The target is phosphohistidine phosphatase from Verrucomicrobiota: MTRRLIVMRHAESSWDSSMGSDHERTLNERGRKDAPRVGAALVQKGWIPELVLSSDAQRTSETFAGLSESFPGKVEARFLSSFYLAGPRAAEEEVVHLEGTVSCVLLLGHNPGWESLVEALSGEKVVMKPATAALLTLELDDWQGAMQAGKWKLEDVICPRET

The starting nanobody, numbered sequentially along its chain, is: DVQLVESGGGLVQPGGSLRLSCAASGFTLGIYEMSWFRQAPGKEREFIGAIGPKGGREYYADSEKGRFTISRDNSKNTLYLQMNSLRPEDTAVYYCAAIDLRGDSDDAGIRYWGQGTLVTVSS

Folding the sequences together gives this model.
Amino acid sequence: MTRRLIVMRHAESSWDSSMGSDHERTLNERGRKDAPRVGAALVQKGWIPELVLSSDAQRTSETFAGLSESFPGKVEARFLSSFYLAGPRAAEEEVVHLEGTVSCVLLLGHNPGWESLVEALSGEKVVMKPATAALLTLELDDWQGAMQAGKWKLEDVICPRET
Amino acid sequence: DVQLVESGGGLVQPGGSLRLSCAASGFTLGIYEMSWFRQAPGKEREFIGAIGPKGGREYYADSEKGRFTISRDNSKNTLYLQMNSLRPEDTAVYYCAAIDLRGDSDDAGIRYWGQGTLVTVSS
């Protein structure tokens, strides 16, 4: 079965919202504009996730809200404290437990960990500017075997900052 | 010269308590959100919790809620981690980090990392 992972860095966040915590930082105007553009690009490419696994930070939650504006239906999201400022291991711990009926999952998180995740999965270095999404495939029967270093094929990169 | 230096690590029995300190030199803690991370043997560094620049606004990873408490004393330029009900799984090198809420990166801008202090939980 073709399994699809979308590895996405949150959209651009506010620099001057320092009255709160880093966890509470919100998207800026550019980020609020870019998130629905990435959502629309995913829909156009036929890469609509069945499930989103996201950090629980405000900026990742707002990025998901932006993506959802473009999705044709409701997409389940789970907001995980384990993804906040996390690396490839946190993603692995969630992905290996996904049900066999799930074929396309979006992982929404933070750099530098998410750049490391793309490299761990595909063997390719991708510079992930805000709102960048890397689109990965693997022929895989069971998600328990998902963490095969370098075996995921990098099919595409969506980067709204380059348009 | 800018440094964050952790202290207070050591050997402790399961169920015990330990208080870590993180002292800043060369800069003022009071403008940073401060955080604790840990790295167990063979694992990647993981977030434990954070506390706002003036104190308060604490938040913790779900796995550590109720056992660990972060505090700070800006007059002493020092961050603390109180760890209770320690388990062998808490064995790790513990790091403090300064997060710049006004930084020039749109990720969490960790400006400074501490050097780490080893905590071993074993009978």

Nothing here is measured; every structure and outcome is a computed prediction.

## Positions 59, 102 and 106

Would a candidate with leucine in place of Tyr59, serine in place of Arg102 and alanine in place of Asp106 bind more weakly than its parent, the starting nanobody, or more strongly? Far more weakly, by prediction.

In the parent, Tyr59 rests against target His23 and Tyr84, Arg102 grazes target Trp15, and the Asp106 backbone hydrogen-bonds to target Arg25. The candidate has no reliable pose, and we cannot single out one mutation.

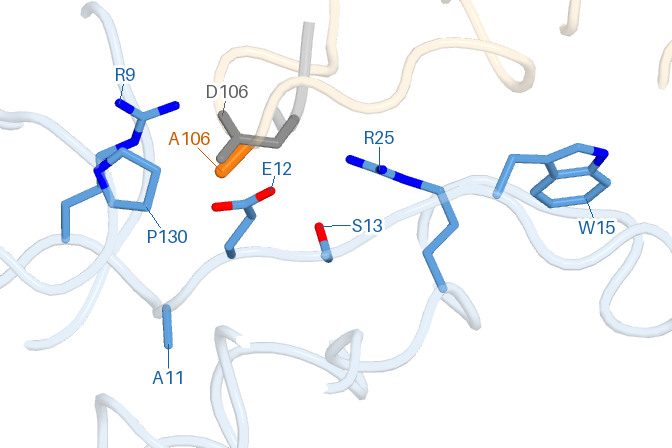
Alanine (orange) in place of Asp106 (gray), with target residues including Glu12 and Arg25 in blue. The close-ups each come from a single predicted structure, whose polar contacts are dashed; only those that persist from model to model count as bonds in the text.

## Alanine at 101

Is alanine in place of Leu101 an upgrade or a downgrade? A large predicted downgrade.

This CDR3 leucine lies against target Ser21 and Asp22, whereas alanine only brushes target Trp15. A methyl group is probably too short to cover that loop.

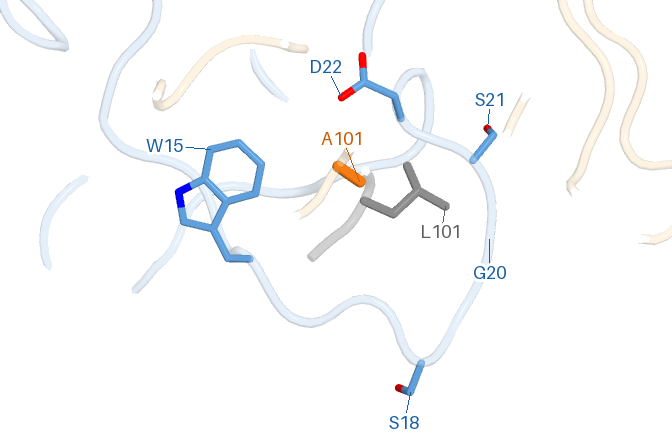
Alanine in place of Leu101, with target Trp15, Ser21 and Asp22.

## Arginine at 101

Does arginine in place of Leu101 help or hurt? It hurts predicted binding.

Arginine hydrogen-bonds to the backbone of target Ser17 but abandons target Ser21 and Asp22. Both replacements lose those contacts, suggesting that leucine's fit matters more than length.

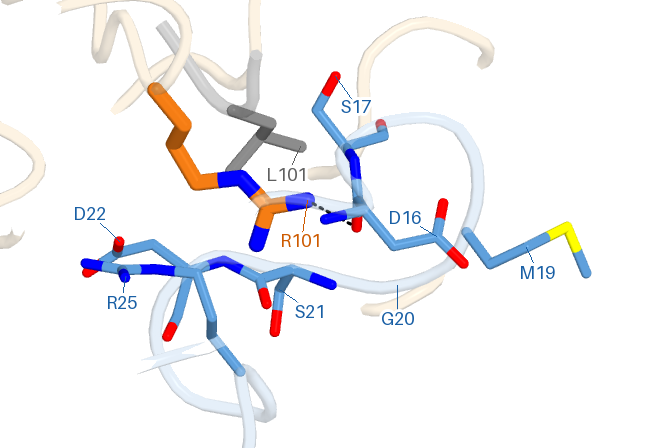
Arginine in place of Leu101, with target Ser17, Ser21 and Asp22.

## Positions 29, 103 and 109

Take phenylalanine in place of Leu29 and threonine in place of both Gly103 and Gly109: is the effect on affinity positive, negative or null? Positive, as modelled, and this candidate becomes the parent.

The contacts at these sites do not explain why. Before and after, binder positions 29 and 109 have no lasting hold on the target, and 103 only skims target Trp15. Replacing glycines may stiffen CDR3, but no mutation is tested alone.

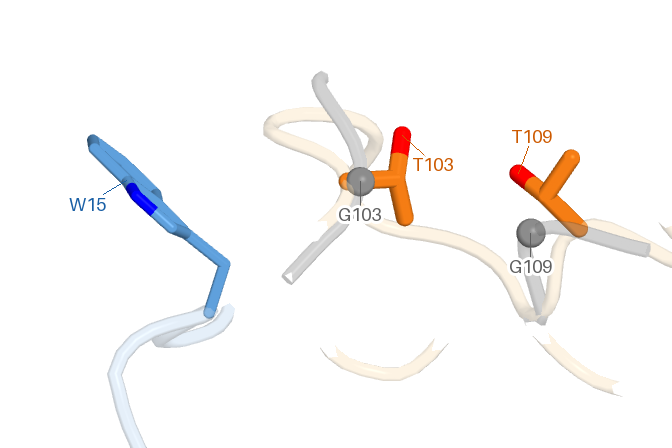
Threonine in place of Gly103 and Gly109, with target Trp15.

## Positions 103, 104 and 106

With glycine in place of Thr103, serine in place of Asp104 and leucine in place of Asp106, is binding better, worse or the same? Far worse, in the prediction.

The faint touch on target Trp15 passes from binder position 103 to 104. Leu106 removes a negative charge beside target Glu12, which sounds attractive, but loses the hydrogen bonds to target Ser13. That loss may contribute, as may the return of a flexible glycine.

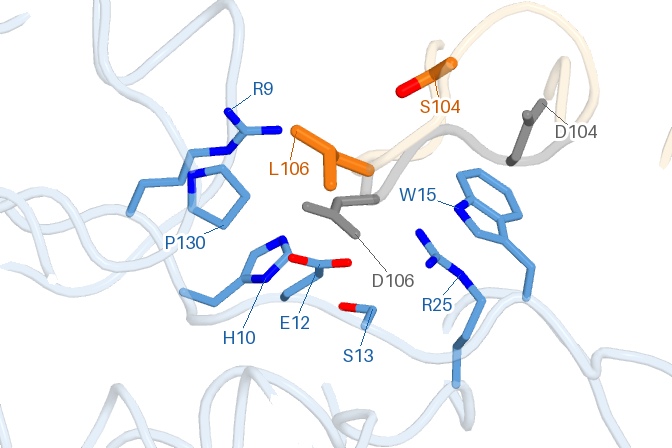
Leucine in place of Asp106 and serine in place of Asp104, with target Glu12, Ser13 and Trp15.

## Positions 33, 56 and 57

Would serine in place of Glu33, aspartate in place of Gly56 and lysine in place of Arg57 weaken binding or strengthen it? They are expected to weaken it greatly.

Glu33, in CDR1, sits against target Ser21 and hydrogen-bonds to the backbone of target Asp22; serine scarcely reaches either. In CDR2, Asp56 finds no steady partner, while Lys57 keeps the salt bridge to target Glu24 but drops the bond to the backbone of target Met19. Binder Asp106 also trades contacts with target Glu12 and Ser13 for target Arg9 and His10, apparently without making up the difference.

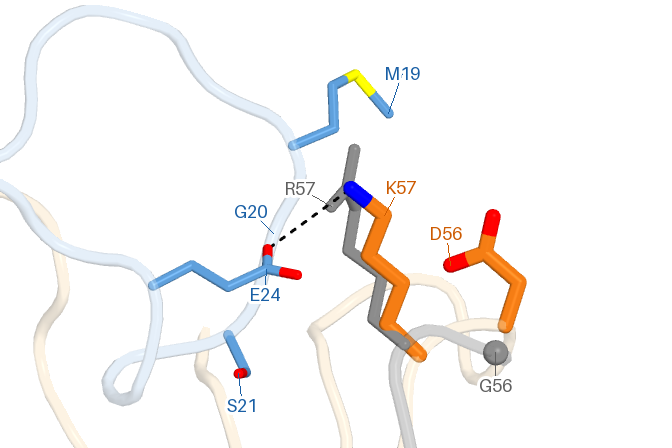
Lysine in place of Arg57 and aspartate in place of Gly56, with target Met19 and Glu24.

## Histidine at 54

Is histidine in place of Lys54 an upgrade or a downgrade? A downgrade, as computed.

The CDR2 lysine leans on target Met19, which the shorter histidine seems unable to reach. Farther away, binder Tyr59 loses its packing against target Asp56, and binder Asp106 loses a bond to the backbone of target Ser13.

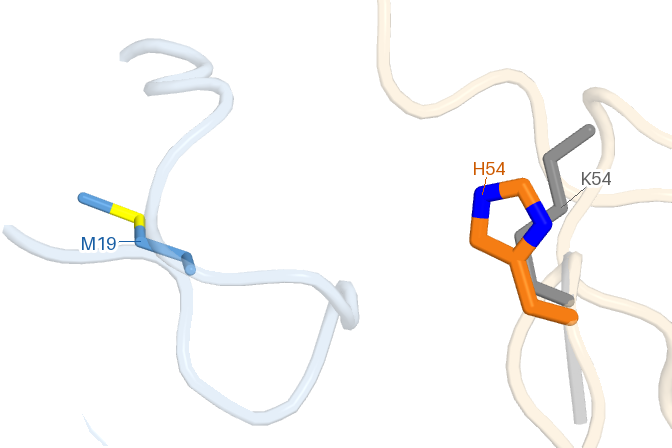
Histidine in place of Lys54, with target Met19.

## Tyrosine at 106

Does tyrosine in place of Asp106 help or hurt? It hurts modelled binding badly.

Locally, a like-charge pairing with target Glu12 becomes a hydrogen bond. But the nanobody shifts: its framework Glu44 loses its bond to the backbone of target Arg89 and approaches the negative target Glu93, while its Arg57 loses the bond to target Met19. The bulky ring probably costs more across the interface than it gains nearby.

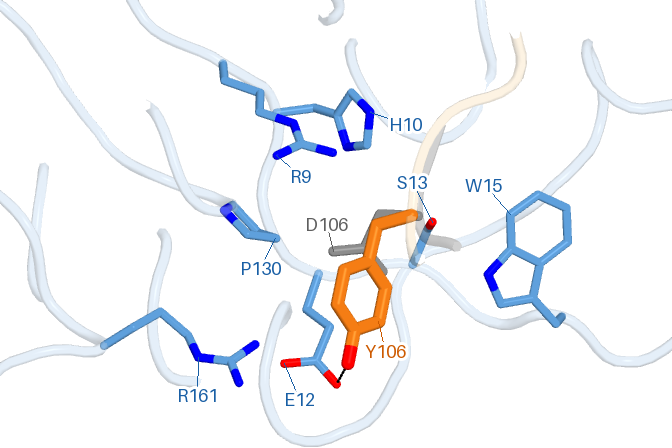
Tyrosine in place of Asp106, with target Glu12, Ser13 and Pro130.

## Serine at 103

Is the effect of serine in place of Thr103 positive, negative or null? Positive for predicted affinity, so this candidate is now the parent.

Either residue only grazes target Trp15. The gains lie elsewhere, as binder Pro53 and Leu101 both settle against target Gly20. Shedding a methyl group may let the binder's loops sit closer.

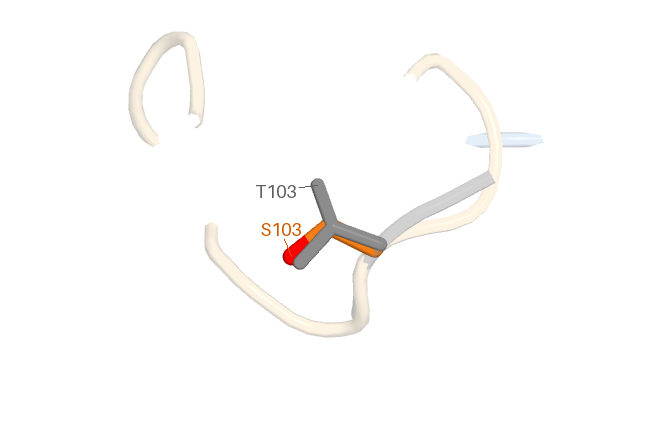
Serine in place of Thr103.

## Positions 33, 101 and 102

Is a candidate with threonine in place of Glu33, isoleucine in place of Leu101 and leucine in place of Arg102 better than the parent, worse or the same? Predicted to be much worse.

It cannot be placed on the target with confidence. The parent's Arg102 hardly makes contact, but its Glu33 and Leu101 both hold target Ser21 and Asp22. Side chains that branch next to the backbone may fit there poorly.

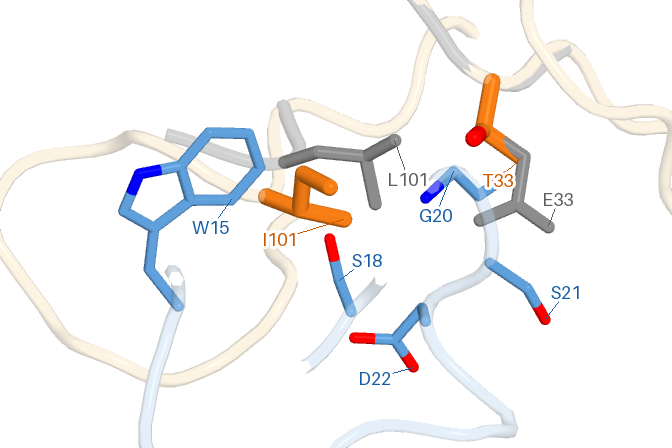
Isoleucine in place of Leu101 and threonine in place of Glu33, overlaid on the parent's pose, with target Ser21 and Asp22.

## Positions 55, 57 and 103

Would tyrosine in place of Gly55, serine in place of Arg57 and alanine in place of Ser103 make binding weaker or stronger? Much weaker, the prediction says.

Ser57 gives up arginine's contacts with target Met19, Gly20 and Glu24, and Tyr55 offers only a glancing touch on that methionine. Ala103 still skims target Trp15, but binder Leu101 no longer rests against it. The lost salt bridge is a plausible contributor.

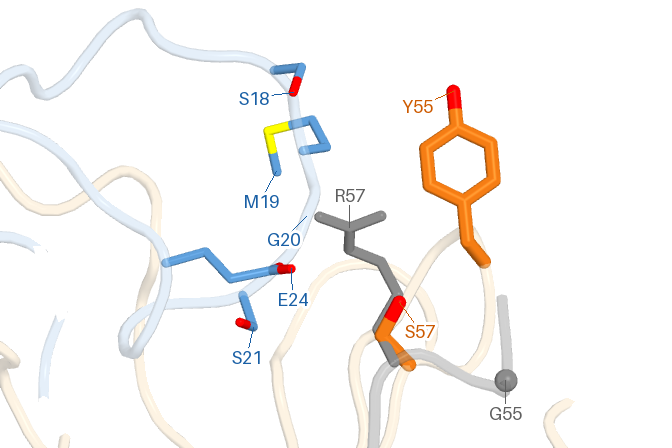
Serine in place of Arg57 and tyrosine in place of Gly55, with target Met19, Gly20 and Glu24.

## Positions 33, 99 and 107

Do tyrosine in place of Glu33, valine in place of Ile99 and glycine in place of Asp107 make an upgrade or a downgrade? A steep computed downgrade.

No trustworthy pose emerges, so we reason from the parent. Its Asp107 forms a salt bridge with target Arg9 and hydrogen bonds with target His10, Arg25 and Asn111. Glycine has no side chain to offer that network, though the two mutations near target Asp22 could also be responsible.

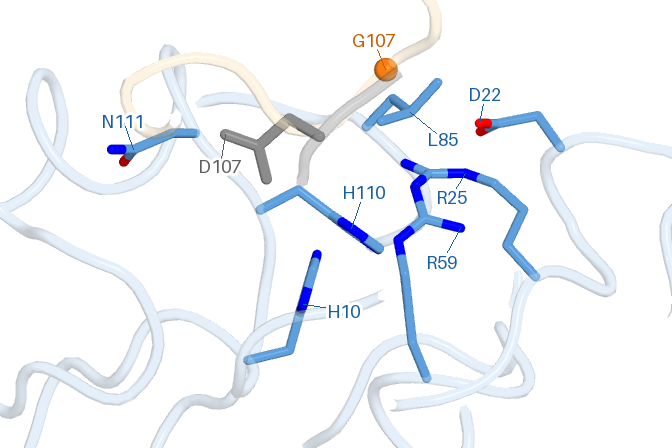
Glycine in place of Asp107, with target His10, Arg25 and Asn111.

## Serine at 57

Does serine in place of Arg57, on its own, help or hurt? It is predicted to hurt.

The salt bridge to target Glu24 and the bond to target Met19 disappear, and binder Pro53 and Leu101 slip off target Gly20. The drop is smaller than when Tyr55 and Ala103 accompany this mutation, suggesting that one or both add a cost.

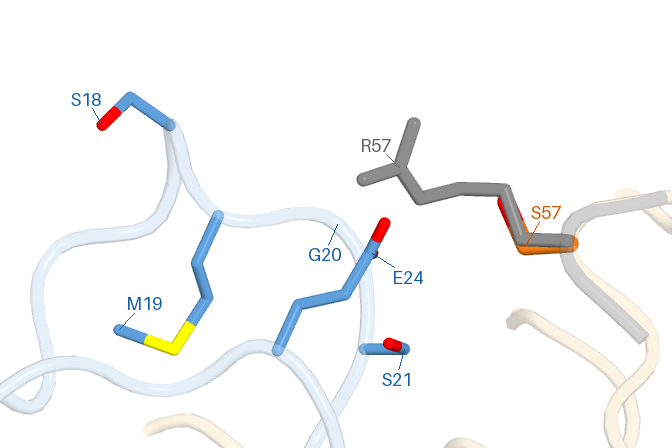
Serine in place of Arg57, with target Met19, Gly20 and Glu24.

## Leucine at 108

Is the effect of leucine in place of Ala108 positive, negative or null? Roughly null, as modelled, and the parent stays.

Alanine's contact with target Leu85 goes, as does that of binder Leu101 with target Trp15. Meanwhile binder Asp106 gains a salt bridge to target Arg25, and binder Thr109 meets target Asp22. These changes may simply cancel.

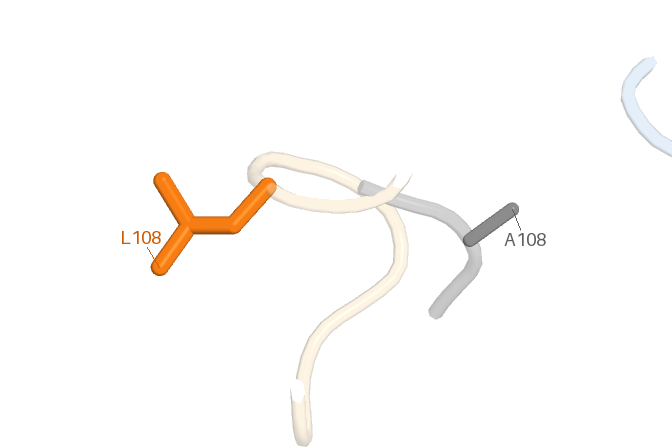
Leucine in place of Ala108, with the parent overlaid on the candidate's pose.

## Positions 33, 59 and 101

With arginine in place of Glu33, serine in place of Tyr59 and tryptophan in place of Leu101, is binding better, worse or the same? Far worse, by computation.

The pose is too uncertain to read. Together the mutations reverse a charge near target Asp22, remove a ring from target His23, Asp56 and Tyr84, and add bulk where leucine fits. Any of these could matter.

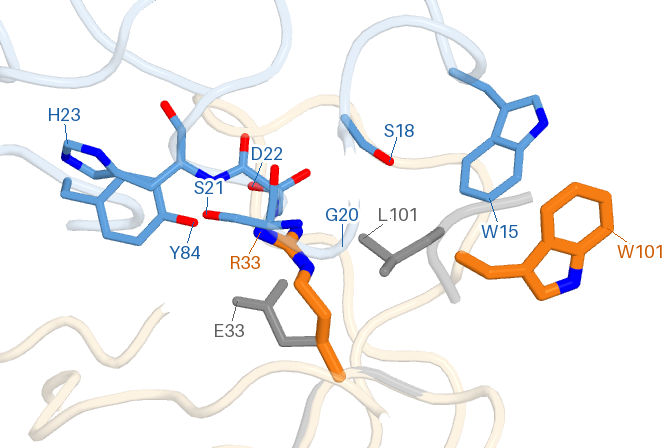
Tryptophan in place of Leu101 and arginine in place of Glu33, overlaid on the parent's pose, with target Trp15, Ser21 and Asp22.

## Positions 52, 57 and 109

Would isoleucine in place of Gly52, phenylalanine in place of Arg57 and glycine in place of Thr109 weaken binding or strengthen it? They weaken predicted binding sharply.

Ile52 gains contact with target Gly20 and Ser21, but Phe57 merely brushes the latter, and position 109 remains without a steady partner. Binder Tyr59 moves its hydrogen bond from target Asp56 to target Tyr84. Added hydrophobic contact seems a poor exchange for arginine's polar bonds.

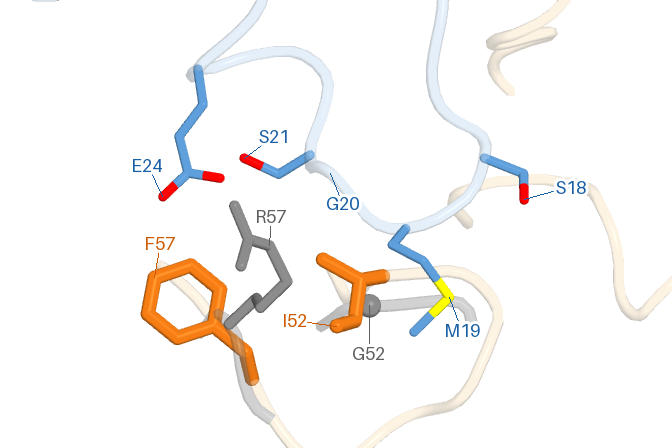
Phenylalanine in place of Arg57 and isoleucine in place of Gly52, with target Gly20, Ser21 and Glu24.

## Positions 57, 59 and 101

Are tyrosine in place of Arg57, phenylalanine in place of Tyr59 and histidine in place of Leu101 an upgrade or a downgrade? A large downgrade in expected affinity.

Tyr57 bonds to the backbone of target Gly20 but cannot form the salt bridge. Phe59, lacking a hydroxyl, leaves target Asp56 and Tyr84, and His101 retains only target Trp15. The pose also shifts, loosening binder Glu44 from target Gly87 through Arg89, so the cause may be spread widely.

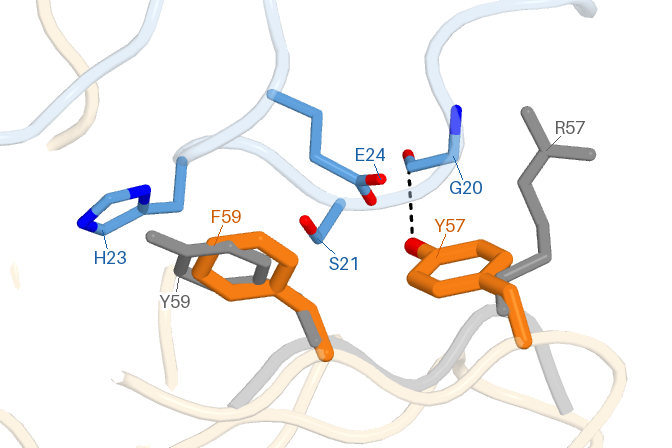
Phenylalanine in place of Tyr59 and tyrosine in place of Arg57, with target Gly20, His23 and Glu24 and the parent overlaid on the candidate's pose.

## What this target wants

The best design carries phenylalanine in place of Leu29, serine in place of Gly103 and threonine in place of Gly109. Its interface is confidently modelled, and it is predicted to bind far better than the starting nanobody: DVQLVESGGGLVQPGGSLRLSCAASGFTFGIYEMSWFRQAPGKEREFIGAIGPKGGREYYADSEKGRFTISRDNSKNTLYLQMNSLRPEDTAVYYCAAIDLRSDSDDATIRYWGQGTLVTVSS

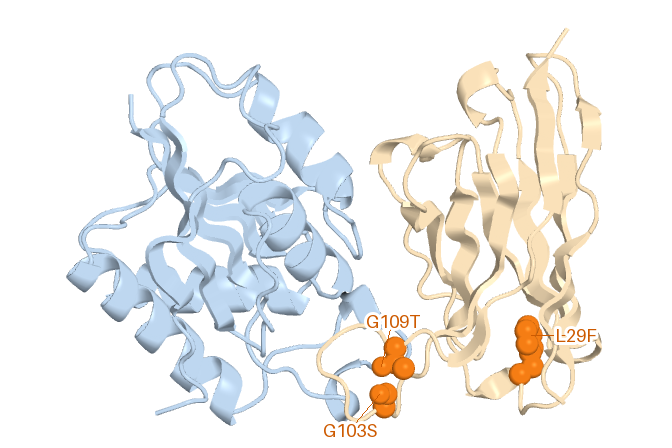
The final complex, with the target pale blue, the binder pale orange and the side chains that differ from the start as orange spheres.

The predictions favor a binder that grips the target's stretch from Met19 to Glu24 with a long hydrogen-bond acceptor at Glu33, long positive side chains at Lys54 and Arg57, and a well-fitted aliphatic one at Leu101. They favor an aromatic ring with a hydroxyl at binder position 59, facing target His23, Asp56 and Tyr84. They also favor small acidic residues at binder positions 106 and 107, for the polar site around target Arg9, His10, Ser13 and Arg25. Framework Glu44, Phe47 and Asp62 add contacts but are never mutated, and binder positions 33, 59 and 107 change only in combinations, so their preferences are less certain.

The predictions disfavor shrinking or charging the binder's Leu101, stripping away its Arg57, or replacing its Asp106 merely because a like charge sits nearby. The predicted gains come from positions that hardly touch the target, with the main contact residues left intact.